User: The target is the inhibitor of cysteine peptidase from Trypanozoon.

Target sequence: MSHNLFTEEDNNKTIRMVIGETFTIELKSNPTTGYTWLRSGLAGTELSDCTFAIQSKFNNRAPHDNHKNHRRLLVGAGGTMVLEVKALKPGKHTLSLAYGRPWVGFNAAAKRYNIHVEATA

Starting minibinder: SEEEELEAYFENFERKLEYDIRELERYIERQEREAGGSGRDSRRLRSLRRILRFFRNVLEQLKEERRETMREVRREQ

This is the structural model for those sequences.
Amino acid sequence: MSHNLFTEEDNNKTIRMVIGETFTIELKSNPTTGYTWLRSGLAGTELSDCTFAIQSKFNNRAPHDNHKNHRRLLVGAGGTMVLEVKALKPGKHTLSLAYGRPWVGFNAAAKRYNIHVEATA
Amino acid sequence: SEEEELEAYFENFERKLEYDIRELERYIERQEREAGGSGRDSRRLRSLRRILRFFRNVLEQLKEERRETMREVRREQ
């Protein structure tokens, strides 16, 4: 994988990268349900740590361009959580994510996602 | 009516998200108390506050979408 974009289809894949490079993960998300993507294994709260610097944003699906026929609403449509990830340490590391609610723990996570990173200086 | 159905649809999502935000607020308050003064600046608490801010923004977007949608529905009637 020489390109920098990964999705649900890439779950559990191994990628190789240089420290300081970024890659992007795009995952389906609907935050009106109270669910979001969290880091698993560290009480699931902070996306970034000493191994990975992560910036995230949420992109809504595009609204329906012909409102006369049907009402396509963002509230029911969801969107995409976009994670820009930078490896900070050399070696073999796993980025583990869970789709859940932080206040109820992660035993009920609806989805899980992993990317194995082999990072070189 | 379409108006009544849409109002109920939006209210259902708003109520559920408002409940989840309150639960997250309570969770954060408990985490702050359990950690004492030093824990208020932890990475965990900063992340939780960021998530709370995110959900609050989602709620505001939902309210705006409701206002716009209901305005359109009433104009079409």

Model: All structures and outcomes here come from computation, with no affinity measured.

User: What do V58A and E65K do to the starting design?

Model: The predicted effect is strongly negative. In the binder's second helix, V58 packs against target P31, while E65 lies against target L73 and L74 and hydrogen-bonds to the backbone of L74 and V75. The variant has no reliable pose, and the smaller side chain and reversed charge cannot be judged separately.

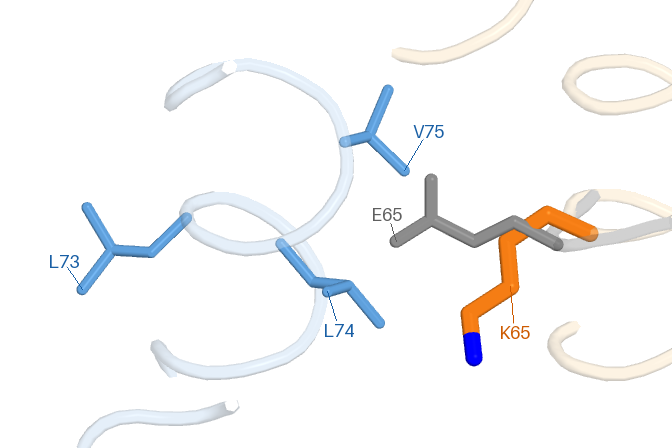
E65K beside target L73, L74 and V75, with the old side chain gray, the new one orange and target residues blue. Dashes in these pictures mark polar contacts in a single prediction; a bond that most other predictions lack is treated as absent in the text.

User: What about F13L, R44N and F55V?

Model: This variant ranks far worse. Binder F13, in the first helix, rests on target V75, F55 covers target P31, G34 and T36, and R44 only grazes the target. No dependable pose emerges, perhaps because smaller side chains cannot replace the rings' broad surfaces.

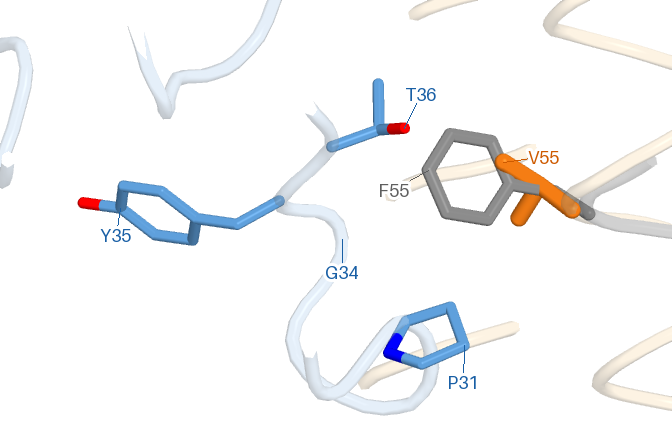
F55V, laid onto the earlier pose, near target P31, G34, Y35 and T36.

User: And E76R alone?

Model: It is expected to hurt badly. Binder E76, near the end of the second helix, forms a salt bridge with target R71. Arginine would put like charges together, which may explain why the model cannot place the variant with confidence.

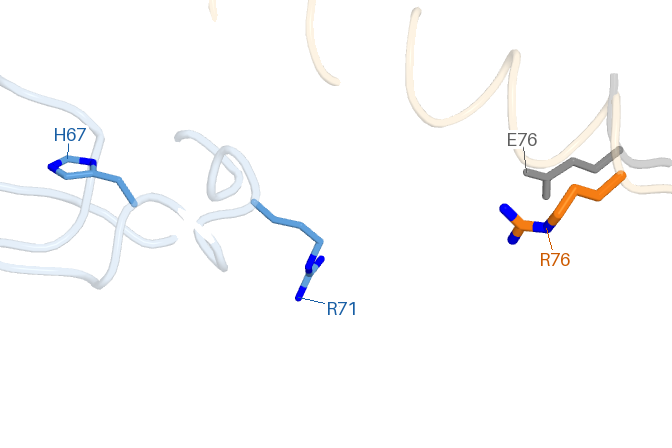
E76R with target H67 and R71.

User: How do L6M and F54V fare?

Model: They come out far behind in the prediction. Binder L6 packs against target R71, and F54 against target P31 and F58. The pose becomes uncertain. Valine offers much less surface than phenylalanine, but the flexible methionine could also contribute.

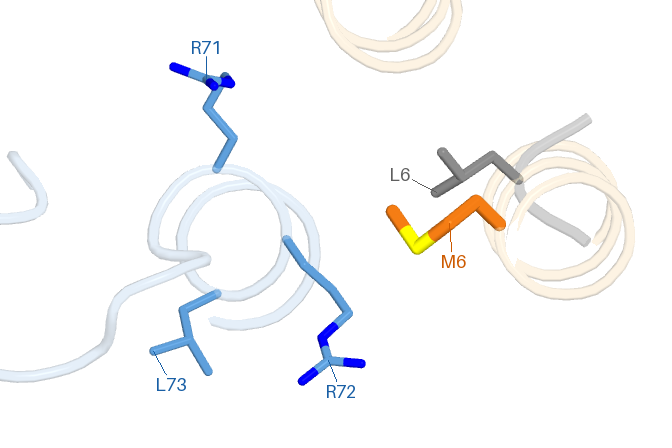
L6M near target R71, R72 and L73.

User: What happens with L17F, R43K and E65F?

Model: The result is a poorer predicted binder. Binder F17 settles onto target P31 and T32, which leucine only brushed, and K43 keeps the contact with target E46. F65 packs on target L74 and V75 but cannot make glutamate's hydrogen bonds. Binder Y9 and F10 also leave target L73, and new contacts with target R72 apparently do not compensate.

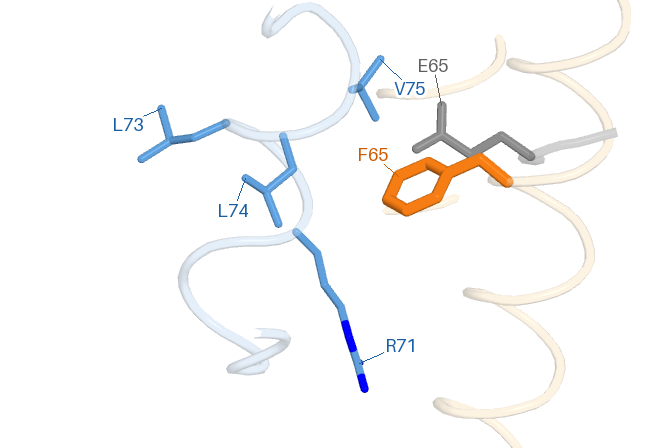
E65F beside target R71, L73, L74 and V75.

User: And F55T with E76K?

Model: The pair ranks much worse. It removes the binder's ring from target P31, G34 and T36 and again puts a positive charge near target R71. Either could account for the lack of a trustworthy pose.

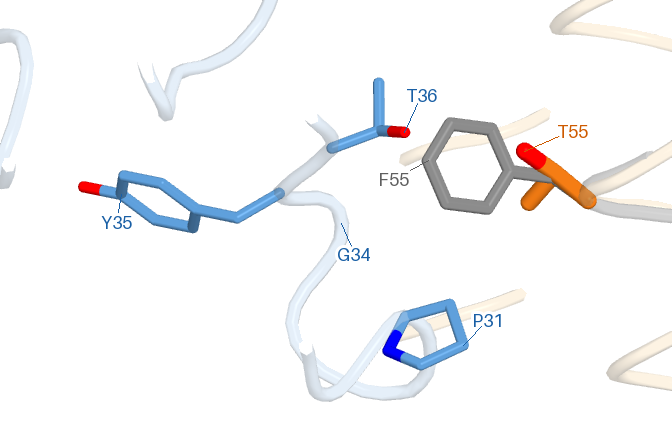
F55T, superimposed on the earlier pose, with target P31, G34, Y35 and T36.

User: What does S47H do?

Model: Its predicted effect is positive, so it becomes the baseline. In the binder's second helix, serine hydrogen-bonds to the backbone of target T45. Histidine gives that up and lies against target G44 and E46, while binder Y27 gains target A43 and R44 gains target G44. Broader packing along this loop may explain the gain.

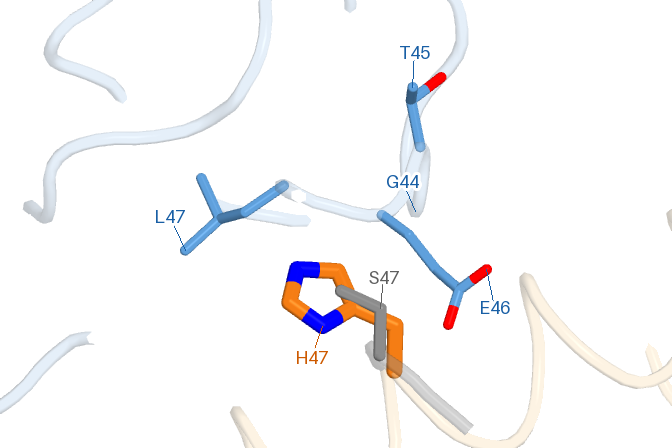
S47H against target G44, T45, E46 and L47.

User: How does E23V do on that baseline?

Model: It comes out far behind in the prediction. Both side chains, in the binder's first helix, pack on target W103, so that contact does not explain the drop. Losses nearby may matter: binder D20 stops packing on target R101, L24 on target P102, and Y27 on target A43.

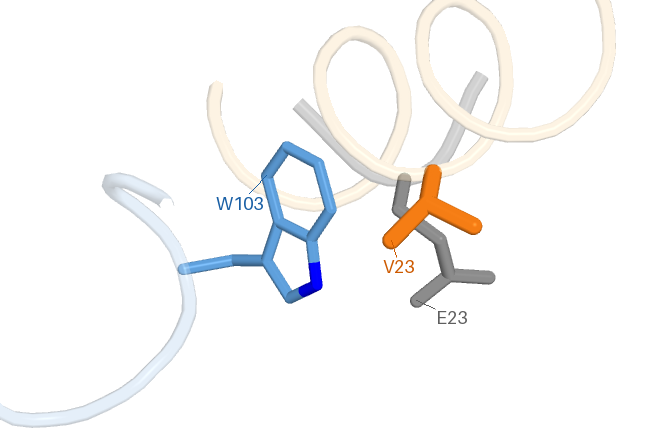
E23V next to target W103.

User: What about D20Q and T69V?

Model: They rank worse. Binder D20 has a salt bridge to target R101 and packs on target G34 and W103. Neutral glutamine instead lies along target T32 to G34, hydrogen-bonding to the T32 backbone, and position 69 stays marginal. The pose shifts, costing binder Y9, F10 and F13 their packing on target L73 and V75, which may outweigh the new bond.

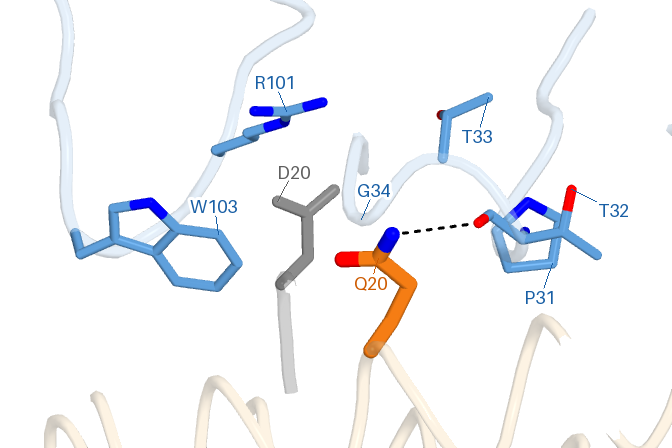
D20Q among target P31, T32, T33, G34, R101 and W103.

User: And F13M with E76R?

Model: This is a much poorer predicted binder. Binder M13 keeps target T32 but trades V75 for G76. The salt bridges from binder positions 2 and 76 to target R71 vanish, along with packing on target L73. E76R is the likelier cause, given its earlier effect alone.

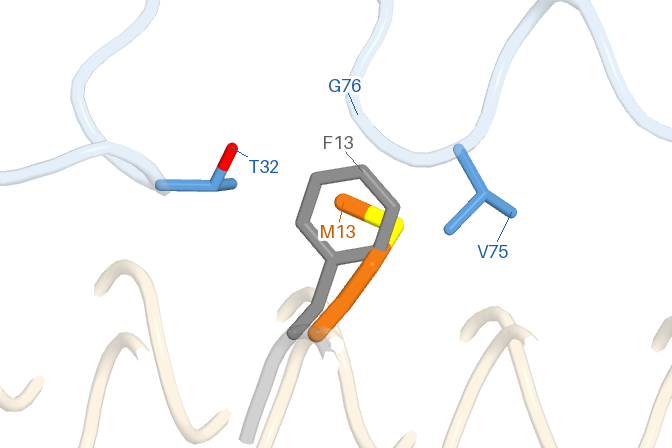
F13M near target T32, V75 and G76.

User: How do L48F, I51M and E72Y rank?

Model: Far worse than the baseline. Binder L48 sits against target G44, I51 against target P102, and E72 pairs with target R71. The variant has no convincing pose. Crowding and the lost charge are both plausible reasons.

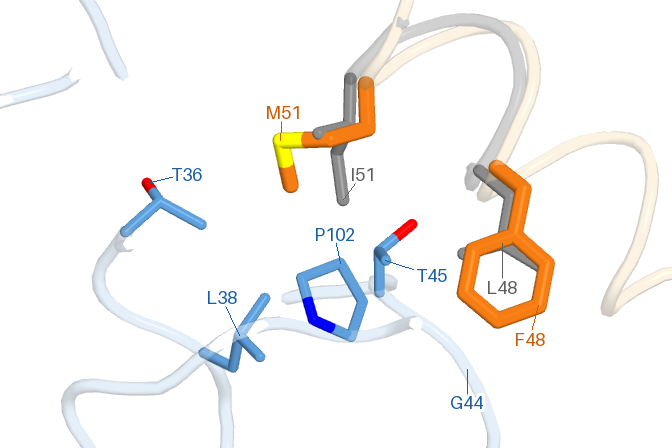
I51M and L48F with target T36, L38, G44, T45 and P102.

User: What does T69V do by itself?

Model: The predicted effect is neutral, and the baseline stays. Binder T69 only skims target R71 and L73, whereas valine packs on L73 without evident benefit. This suggests that D20Q drove the loss when the two were paired.

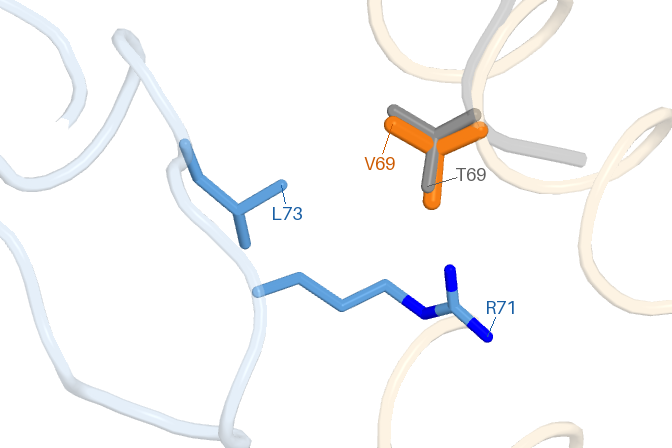
T69V beside target R71 and L73.

User: What about F13N, E23V and E65R?

Model: Together they are expected to hurt greatly. Binder N13 loses target V75 and hardly reaches T32, while V23 stays on target W103. R65 only brushes target L74 and V75, without glutamate's backbone hydrogen bonds, and binder Y9 and F10 leave target L73. The hold on this hydrophobic stretch seems to loosen, though E23V alone was already costly on this baseline.

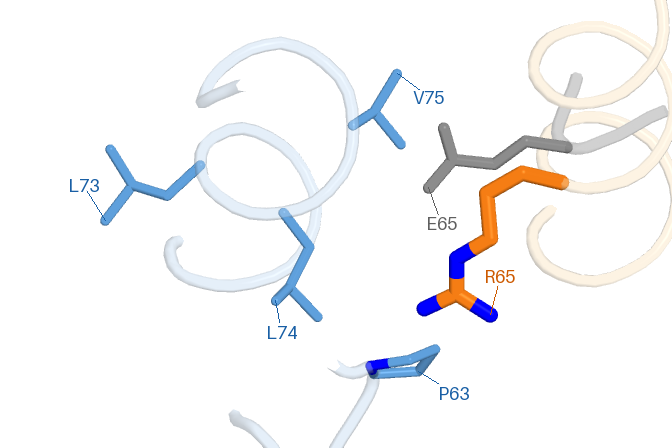
E65R with target P63, L73, L74 and V75.

User: And F13N, D20Q and H47A?

Model: This variant comes out ahead in the prediction and becomes the baseline. The pose shifts: binder N13 meets target A77, Q20 gives up the target R101 salt bridge to pack on T33 and G34, and A47 fits against target T45 and E46. Binder L17 gains target P31 and T32, and Y9 moves from target V75 to L74. F13N and D20Q each appeared in losing variants, so the combination may matter, but no single mutation can be credited.

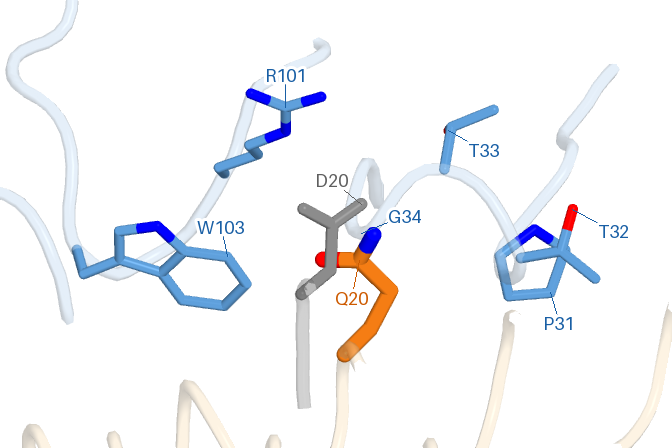
D20Q with target P31, T32, T33, G34, R101 and W103.

User: What does V58A do now?

Model: It ranks worse. Binder position 58 touches target P31 and F58 with either side chain, but alanine has two fewer methyl groups and probably fills that hydrophobic space less well.

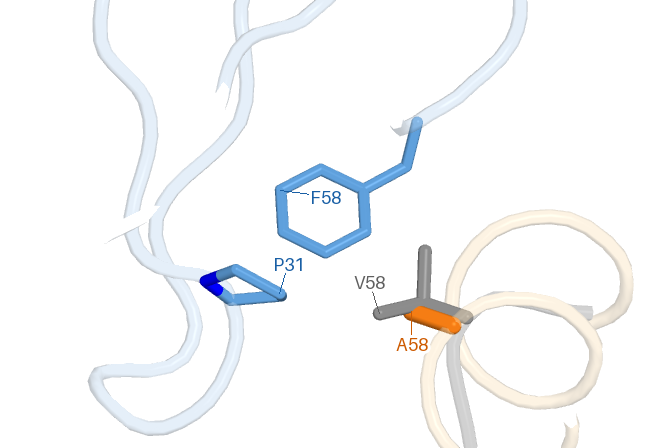
V58A by target P31 and F58.

User: And F54H?

Model: The predicted effect is negative. Binder F54 now spreads across target S56, K57, F58 and M81, on the strands, while histidine retains only F58. This surface seems to prefer a larger, nonpolar ring, consistent with the earlier loss involving F54V.

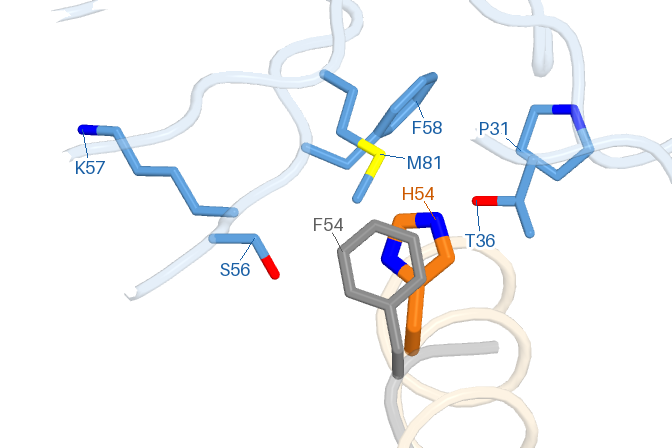
F54H among target P31, T36, S56, K57, F58 and M81.

User: How do E23V and E65R fare on this baseline?

Model: They give a better predicted binder, and both are carried forward. Binder V23 packs on target W103, which glutamate scarcely reaches in this pose. Binder E65 pairs with target R61, whereas R65 forms a salt bridge with target D65, hydrogen-bonds to the target N60 backbone and packs on target R61 and L73, despite the like charge of R61. Binder E5 also gains a salt bridge to target R71. Both mutations featured in earlier losses, so the shifted pose probably lets the pair work, though their shares are unknown.

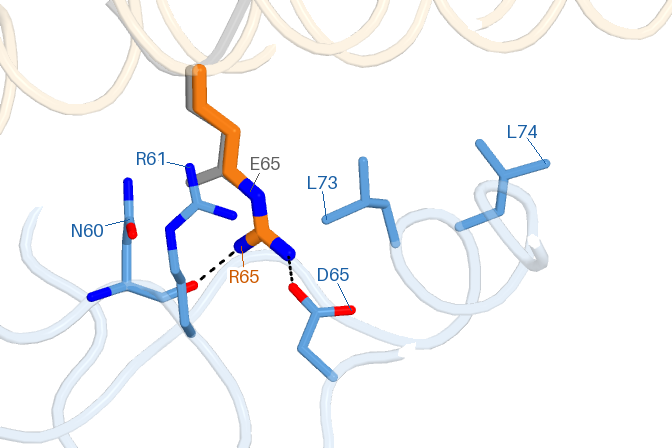
E65R with target N60, R61, D65, L73 and L74.

User: What about Y27F?

Model: It ranks about level, so Y27 stays. Either ring on the binder's first helix packs against target W103, suggesting that the hydroxyl is dispensable. Binder L6, Y9 and F10 lose target L73, with no clear predicted cost.

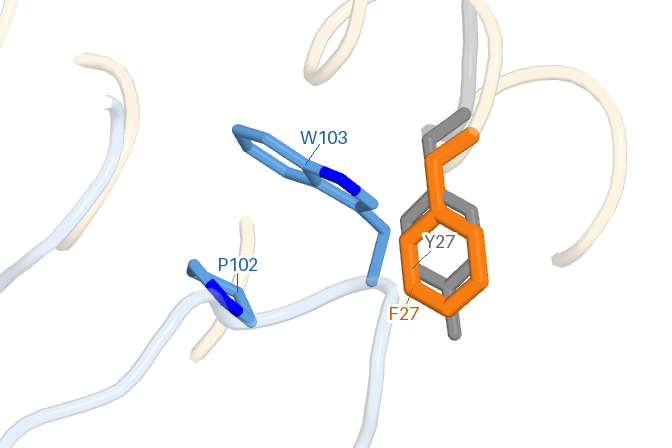
Y27F near target P102 and W103.

User: And E2D, E5D and L6I?

Model: The prediction is essentially unchanged, and the baseline stands. At the start of the binder's first helix, D5 keeps the salt bridge to target R71 and D2 adds another. I6 holds target H70 but loses L73 and L74. The gains and losses may cancel.

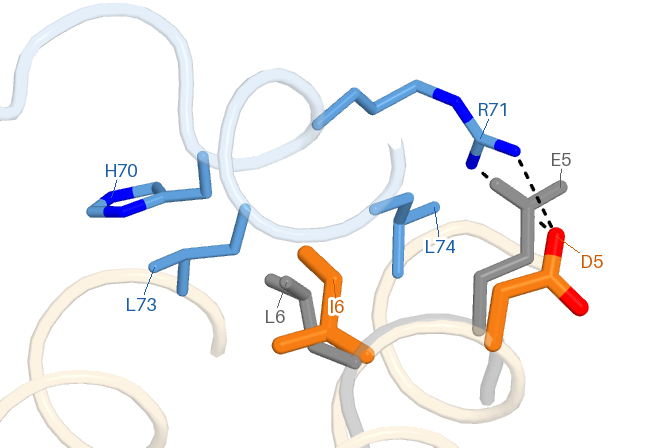
L6I and E5D with target H70, R71, L73 and L74.

User: Which design is best overall, and what does this target want?

Model: The best carries F13N, D20Q, E23V, S47A and E65R. It ranks far better than the start, with a confidently predicted interface.

Final sequence: SEEEELEAYFENNERKLEYQIRVLERYIERQEREAGGSGRDSRRLRALRRILRFFRNVLEQLKERRRETMREVRREQ

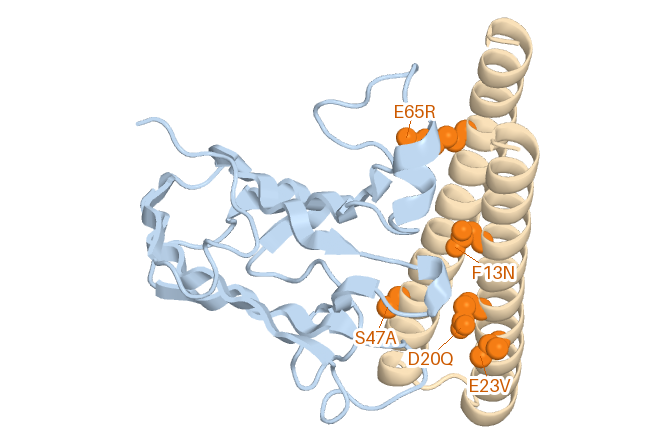
The whole final complex, with the target pale blue, the binder pale orange and the side chains that differ from the start as orange spheres.

The predictions favor a hydrophobic center on the binder's second helix: phenylalanine at 54 against target F58 and M81, and valine at 58 against target P31 and F58. Histidine at 54 and alanine at 58 are each expected to hurt. Binder F55 covers target P31, G34 and T36, and both variants that shrink it rank far worse, though each has other mutations.

Around that center, the best model places nonpolar or aromatic binder side chains at 23, 24, 27 and 51 on target P102 and W103, at 17 on target P31 and T32, and at 6, 9 and 10 around target L73. Tyrosine and phenylalanine rank alike at 27, as do threonine and valine at 69.

Near target H70 and R71, the predictions favor acidic side chains: binder E5 pairs with R71, and E76 ends up hydrogen-bonded to H70. A positive charge at 76 is best avoided, as every variant with one ranks far worse.

Other preferences appear to depend on the pose. Binder N13, Q20 and A47 help as a set, and V23 with R65 is favored only after that shift, with the arginine reaching target N60 and D65. The predictions support keeping these five together.